# A nanobody against a halobacterial ferredoxin subunit

A glutamate ringed by binder arginines is the most distinctive residue of this site. It sits on a strand of the target, the ferredoxin subunit of nitrite reductase and ring-hydroxylating dioxygenase from Halobacteria, in an acidic surface interrupted by aromatic and other uncharged side chains.

Target sequence: MDGTRLTTVETVHENRSWLFTVRDQYGEPDEAILVPCEEGVEAWINRCTHEAQRLDTGRGVAMRDGQLICPKHGSMFDSCSGYCDNGEAADTTLPAVDVTVEDGVVYLTDDGFSFASEGEIDDEDEDDGPSSTSHIGF

Starting nanobody (VHH): QWQLVESGGGLVQAGGSLRLSCTASGFTFGLYQMGWYRQTAGNEREWVAFIRSNGRIRYADSVKGRFTISRDNAKNTVYLQMNSLKPEDTAVYYCAALEGRYSTDLHWGQGTPVTVSS

Folding the sequences together gives this model.
């Protein structure tokens, strides 16, 4: 199978979500989540479309009836389509990350991303970004 | 300018079939995710089906097995074949397009009404 091995379908269903970090084609890190969809999985960028609130805050994603629940305002995104039909994020969709399942194993098969790590972005991802005090200019 | 024009809606009896079409212009059709959505009066718009540029297809549970989405890139057209129609399928059906990986906003057509009588 082409692509980077991530986890198993069973793990995603048991944990209800699986948080991981990818890098885009510019090397910038971003968070993604695997979530159950029917008997399989889908992968989405880990941000609510309203105010970029993380859907999985490191403690799993809140889910009800196949809907991902944004913890800030309660917008609900269909786990299979990424579509939000109500609330402040209505008529938007989560950005997708392409994955492929083979023999119960989930692979990252999206040309726009490379796998960086399991789990959330490292707190040290500011290695080329100085402290906020450098921005207090007038 | 982007345009999406739906057609094929109308009145049909329960158990019948309709084929909706959505013709696109003003963009490179094959690069976009295309989808169908529907809305009844006084309710939220709901997702029905999509087809991604890589060919992945998904359906809402309420239409699975009855509806089929397809695309013809040579005609810049996406279709929704609706079989075994029920009165609950009565709605205005919208075609929508999604540009690119990080786009979150859908580009909507004007809608085509479908009425399924019992």
């Amino acid at each position: 199978m082409d692509g980077t091995r991530l986890t198993t379908v069973e793990t995603v269903h048991e944990n209800r979500s699986w948080l991981f970090t990818v890098r885009d084609q510019y090397g910038e890190p971003d968070e993604a989540i695997l979530v159950p969809c029917e008997e399989g999985v889908e992968a989405w960028i880990n941000r609510c479309t309203h105010e970029a609130q993380r859907l999985d805050t490191g403690r799993g994603v809140a889910m009800r009836d196949g809907q991902l629940i944004c913890p800030k305002h309660g917008s609900m995104f269909d786990s299979c389509s990424g579509y939000c039909d109500n609330g402040e994020a209505a008529d938007t969709t989560l950005p997708a990350v392409d994955v492929t399942v083979e023999d119960g194993v989930v692979y990252l098969t999206d040309d726009g991303f490379s796998f960086a790590s399991e789990g959330e972005i490292d707190d040290e991802d500011e290695d080329d970004g100085p402290s906020s005090t450098s921005h207090i200019g007038f | 300018q982007w345009q999406l024009v739906e057609s094929g809606g109308g009145l049909v009896q329960a158990g019948g079939s309709l084929r909706l079409s959505c013709t696109a212009s003003g963009f490179t059709f094959g690069l976009y995710q295309m989808g169908w959505y529907r809305q009844t009066a006084g309710n939220e718009r709901e997702w029905v089906a999509f087809i991604r540029s890589n060919g992945r297809i998904r359906y809402a549970d309420s239409v699975k097995g009855r509806f089929t989405i397809s695309r013809d890139n040579a005609k810049n057209t996406v279709y929704l074949q609706m079989n075994s129609l029920k009165p609950e399928d009565t709605a205005v059906y919208y075609c929508a397009a999604l540009e690119g990986r990080y786009s979150t906003d859908l580009h909507w057509g004007q809608g085509t009404p479908v009425t399924v009588s019992s």

All structures and binding outcomes here are computational predictions, and none has been measured. Each variant is built on and compared with the template, the best design so far. Numbering is sequential along each chain and follows no antibody scheme.

## 1. Leu106Lys

Leu106Lys, in CDR3, is predicted to be deleterious. The leucine rests against target Tyr83, while the variant cannot be placed reliably on the target. A charged amine is probably a poor replacement for branched hydrocarbon beside this ring.

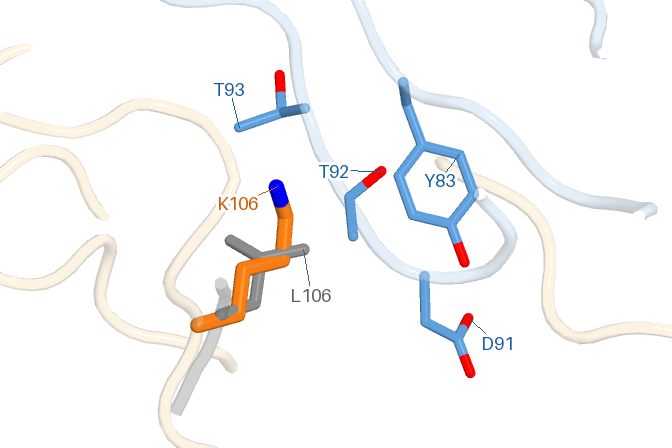
Leu106Lys laid onto the template's pose near target Tyr83, Asp91, Thr92 and Thr93, with the old side chain gray, the new one orange and target residues blue. Dashes in these pictures mark polar contacts in a single prediction; the text counts only contacts that most of the models share.

## 2. Tyr102Ile

The CDR3 variant Tyr102Ile is predicted to bind more weakly. Tyrosine lies against target Ile45 and Phe113, and no dependable binding mode emerges with isoleucine. Although hydrophobic, isoleucine may lack the reach and flat face needed to cover this patch.

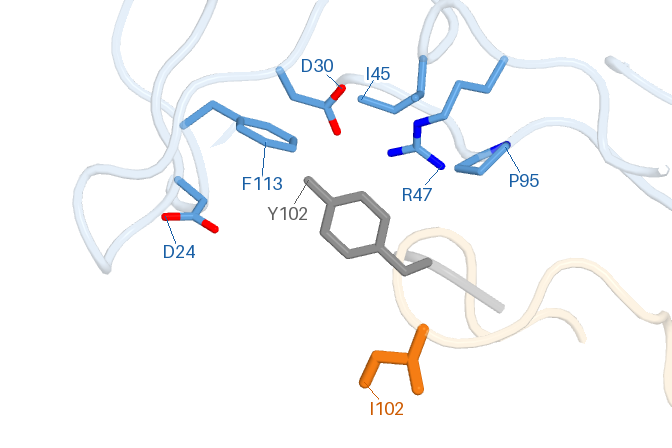
Tyr102Ile with target Asp30, Ile45, Pro95 and Phe113.

## 3. Arg52Tyr

Arg52Tyr, in CDR2, is predicted to be strongly deleterious. Arginine forms salt bridges with target Glu42 and Asp98, and the variant's placement is uncertain. In this template, a neutral ring apparently cannot make up for the lost charge pairing.

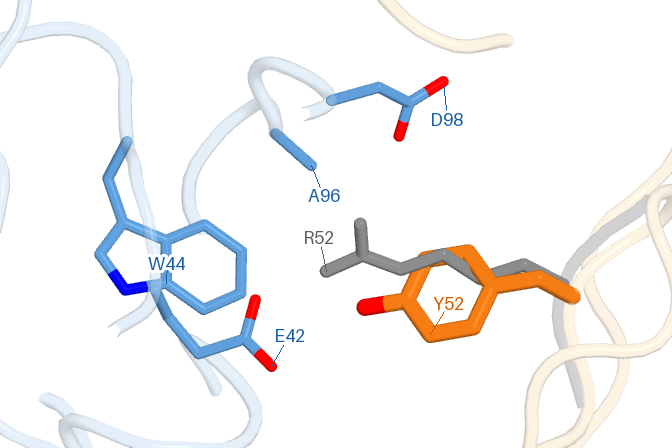
Arg52Tyr laid onto the template's pose near target Glu42, Trp44, Ala96 and Asp98.

## 4. Arg52Phe/Thr104Pro

Much weaker binding is predicted for Arg52Phe/Thr104Pro. Phenylalanine cannot form the salt bridges of binder Arg52. Proline replaces a CDR3 threonine that touches target Thr49 and Pro95 and shares a backbone hydrogen bond with Thr93. The variant has no trustworthy pose, and either mutation could be responsible.

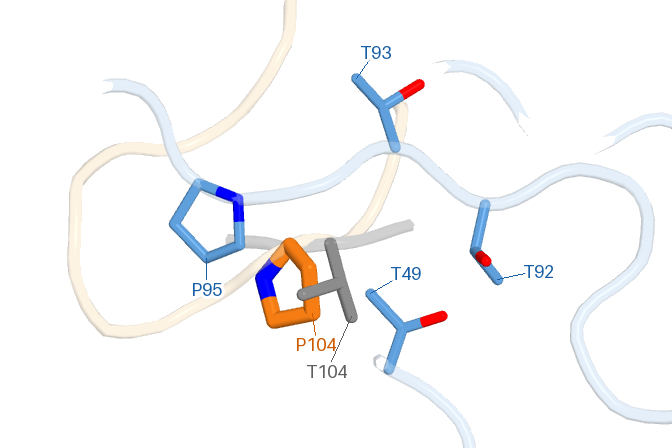
Thr104Pro with target Thr49, Thr92, Thr93 and Pro95.

## 5. Asn54Ser/Thr104Val

Asn54Ser/Thr104Val is predicted to be beneficial and becomes the template. In CDR2, serine gives up asparagine's hydrogen bond to target Asp98 and only grazes that residue. Valine keeps threonine's contacts with target Thr49, Pro95 and the Thr93 backbone, while binder Tyr102 gains a hydrogen bond to target Asp30. A methyl in place of a hydroxyl may suit the neighboring proline ring, but neither mutation is tested alone.

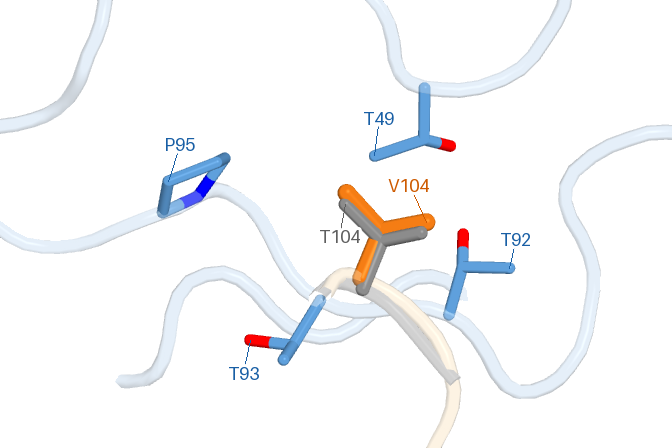
Thr104Val with target Thr49, Thr92, Thr93 and Pro95.

## 6. Phe29Pro

The Phe29Pro variant is predicted to bind more tightly and is carried forward. Neither residue at this CDR1 position makes lasting contact with the target, although binder Val104 now also reaches target Thr92. The effect may be indirect, through loop shape, as no local contact explains it.

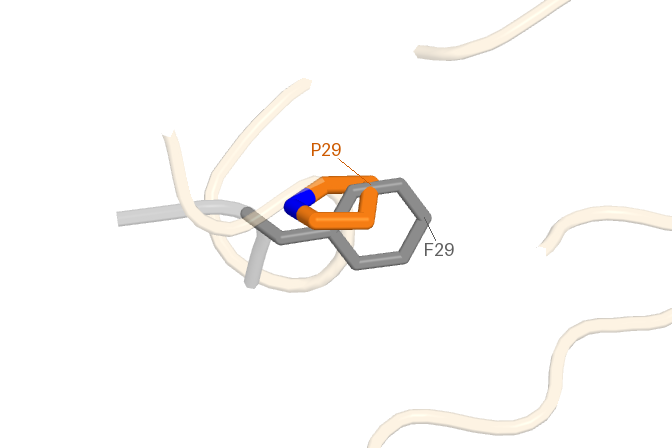
Phe29Pro, with no target residue near enough to be drawn.

## 7. Arg52Lys

Arg52Lys is predicted to be strongly deleterious. Lysine retains the salt bridges to target Glu42 and Asp98, so charge alone seems insufficient. Arginine's broad guanidinium group may span these carboxylates with better geometry. Binder Glu44 also comes close to the like-charged target Asp85, which could add to the penalty.

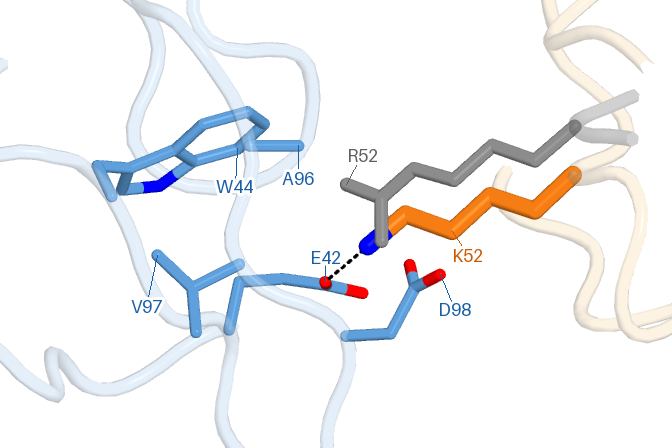
Arg52Lys with target Glu42, Trp44 and Asp98.

## 8. Arg101Tyr

With Arg101Tyr in CDR3, the nanobody is predicted to bind far more weakly. Arginine forms a salt bridge with target Asp110, hydrogen-bonds to the Ala96 backbone and leans on Phe113. Tyrosine instead hydrogen-bonds to Asp110 and touches Gly112, probably a poor exchange for the charged anchor. A salt bridge between binder Arg45 and target Asp91 also disappears.

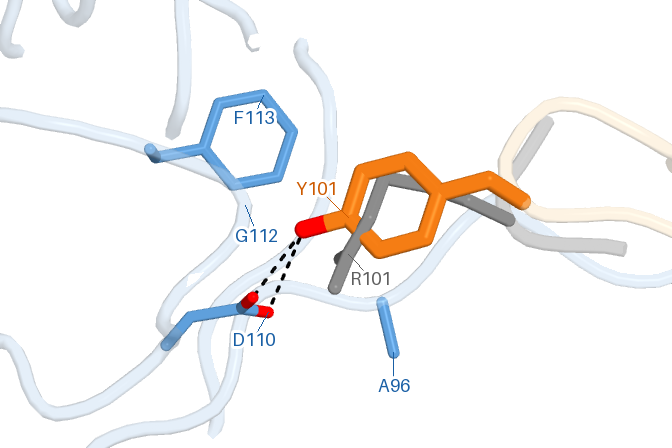
Arg101Tyr with target Ala96, Asp110, Gly112 and Phe113.

## 9. Arg101Trp/Asp105Met

Arg101Trp/Asp105Met is predicted to be highly deleterious. Tryptophan lies against target Gln25, Gly112 and Phe113 without arginine's polar links, and CDR3 position 105 only brushes target Thr92 before and after. Binder Arg45 and Trp108 lose target Asp91 and Tyr83, respectively. Losing arginine is the likelier cause, though the mutations are not separated.

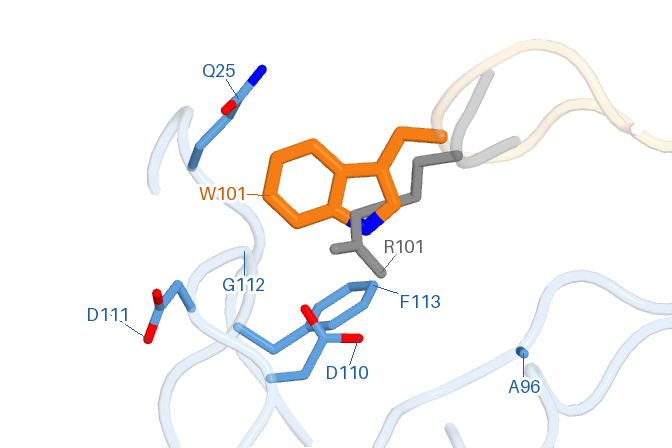
Arg101Trp with target Gln25, Asp110, Gly112 and Phe113.

## 10. Arg101Met

The prediction for Arg101Met is much weaker binding. Methionine contacts target Gly112 and Phe113 but forfeits the bonds to Asp110 and Ala96. Packing shifts elsewhere, and binder Arg45 again loses its salt bridge. A long, flexible chain apparently does not suffice without arginine's charged, hydrogen-bonding tip.

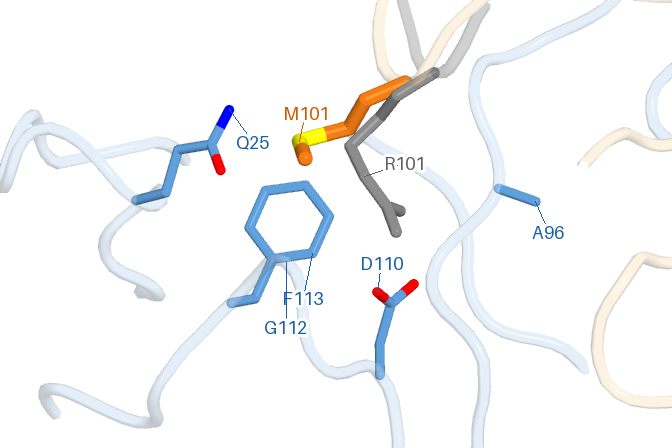
Arg101Met with target Ala96, Asp110, Gly112 and Phe113.

## 11. Val104Pro

Val104Pro is predicted to be strongly deleterious. Proline keeps the contacts with target Thr49 and Thr92 and the backbone hydrogen bond with Thr93, but loses Pro95. Binder Tyr102 also parts from target Phe113, and binder Arg45 from Asp91. Proline's constrained backbone may distort the fit of CDR3.

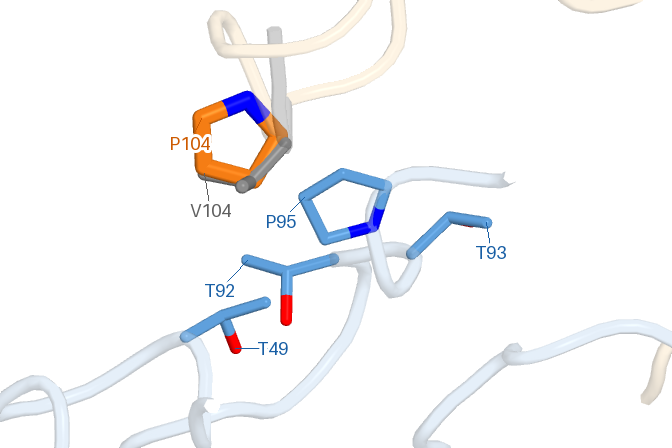
Val104Pro with target Thr49, Thr92, Thr93 and Pro95.

## 12. Ser54Ile/Leu98Ile

The Ser54Ile/Leu98Ile variant is predicted to bind much more weakly. Binder Ile54 presses against target Asp98, which serine hardly reaches, while CDR3 Ile98 keeps leucine's contact with target Thr93. Target Thr92 trades binder Val104 for Leu106, and binder Glu44 nears the like-charged target Asp91. Covering a carboxylate with hydrocarbon could be costly, but neither mutation can be singled out.

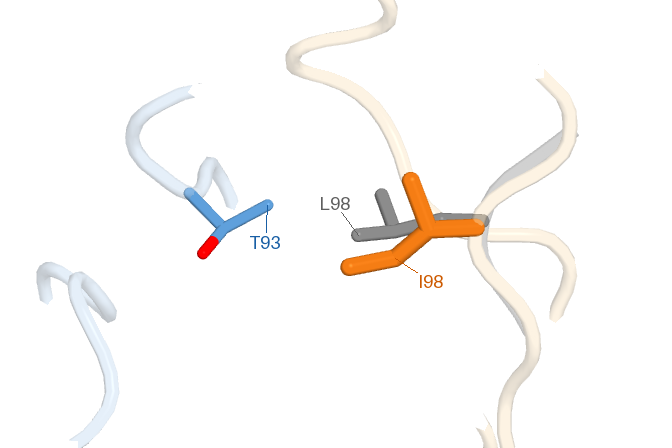
Leu98Ile with target Thr93.

## 13. Phe50Thr

Tighter binding is predicted for Phe50Thr, in CDR2, and this variant becomes the template. Phenylalanine sits against target Ser81, which threonine scarcely touches. Binder Arg52 gains contact with target Trp44, while binder Trp108 loses target Tyr83. The smaller side chain may give the arginine room to settle.

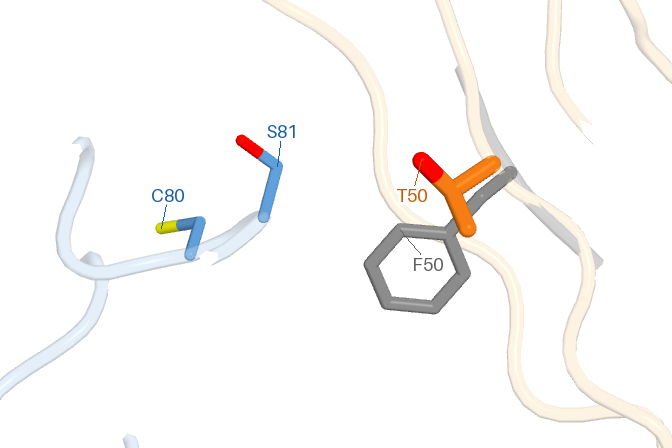
Phe50Thr with target Cys80 and Ser81.

## 14. Arg52Tyr

On this template, Arg52Tyr is predicted to be neutral and is not retained. Tyrosine touches target Ala96 in place of Glu42, Trp44 and Asp98. Among other shifts, target Asp98 picks up a hydrogen bond from binder Ser54 and a salt bridge from binder Arg56. This compensation, perhaps helped by space beside binder Thr50, could explain the contrast with variant 3.

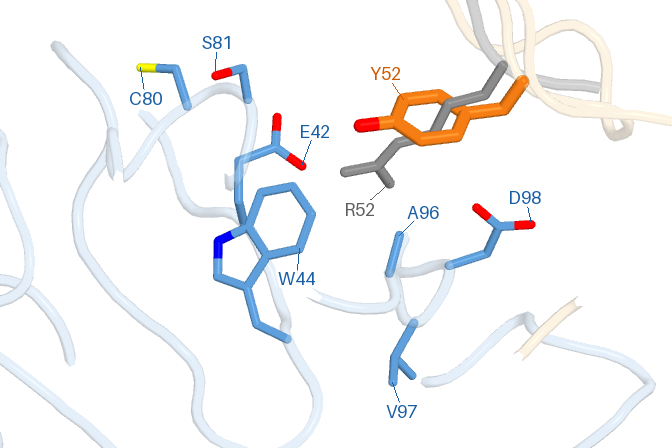
Arg52Tyr with target Glu42, Trp44, Ala96 and Asp98.

## 15. Arg52Lys

Arg52Lys is again predicted to be strongly deleterious. Lysine pairs with target Glu42 but loses Asp98 and Trp44, while binder Arg58 gains contact with target Cys80. Unlike in the preceding variant, no neighbor forms a new bond to Asp98. Lysine seems to offer neither arginine's geometry nor tyrosine's packing.

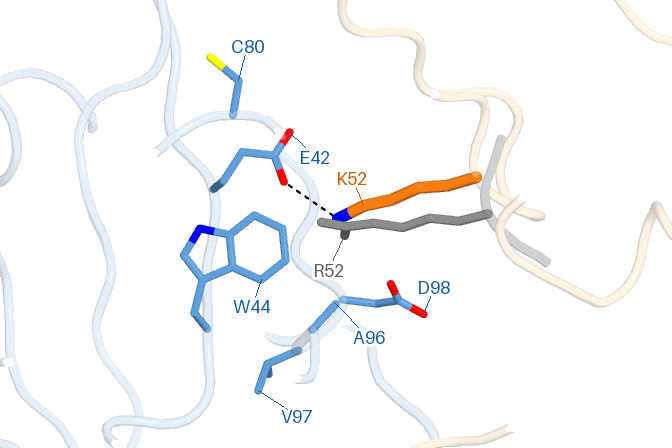
Arg52Lys with target Glu42, Trp44, Cys80 and Asp98.

## 16. Arg52Lys/Tyr102Ile

The Arg52Lys/Tyr102Ile variant is predicted to bind far more weakly. It replaces both the bridging arginine and a tyrosine that hydrogen-bonds to target Asp30 and covers Ile45, Pro95 and Phe113. No reliable pose results, consistent with the penalty predicted for each mutation alone.

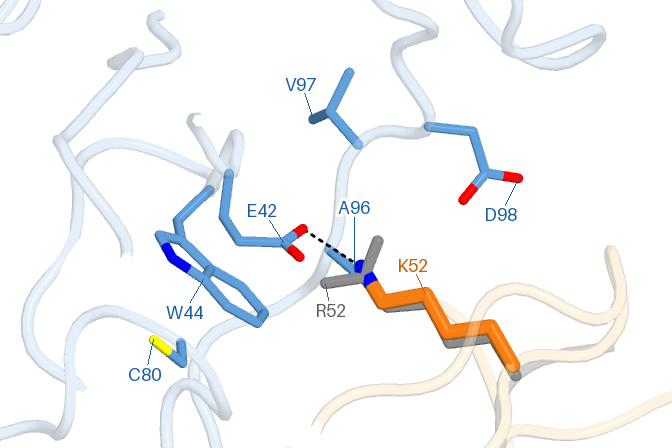
Arg52Lys with target Glu42, Trp44, Ala96 and Asp98.

## The best design

Variant 13, carrying Phe29Pro/Phe50Thr/Asn54Ser/Thr104Val, ranks highest and is predicted to bind much more tightly than the starting nanobody, with a confidently modelled interface.

Final sequence: QWQLVESGGGLVQAGGSLRLSCTASGFTPGLYQMGWYRQTAGNEREWVATIRSSGRIRYADSVKGRFTISRDNAKNTVYLQMNSLKPEDTAVYYCAALEGRYSVDLHWGQGTPVTVSS

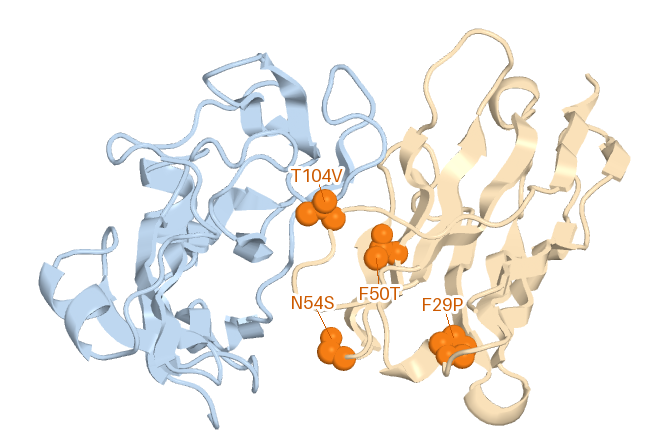
The final complex, with the target pale blue, the binder pale orange and side chains that differ from the start as orange spheres.

## What this target wants from a binder

The predictions favor arginines facing the target's acidic residues. Binder Arg52, Arg56 and Arg58 surround target Glu42, with Arg52 also reaching Asp98, and binder Arg101 links target Asp110, Ala96 and Phe113.

Hydrophobic packing completes the interface. The models favor tyrosine at binder position 102 over target Ile45 and Phe113, a compact branched residue at 104 beside target Pro95, and leucine at 106 against target Tyr83. Framework Tyr37 and Trp47 also contact that ring, although neither is varied. Threonine is preferred to phenylalanine at binder position 50, and proline at 29 appears to help indirectly.

The predictions argue against lysine at binder positions 52 and 106, uncharged replacements at 101, isoleucine at 102, proline at 104, and the isoleucine pair at 54 and 98. Tyrosine at 52 is tolerated only in the later template, where its neighbors engage target Asp98.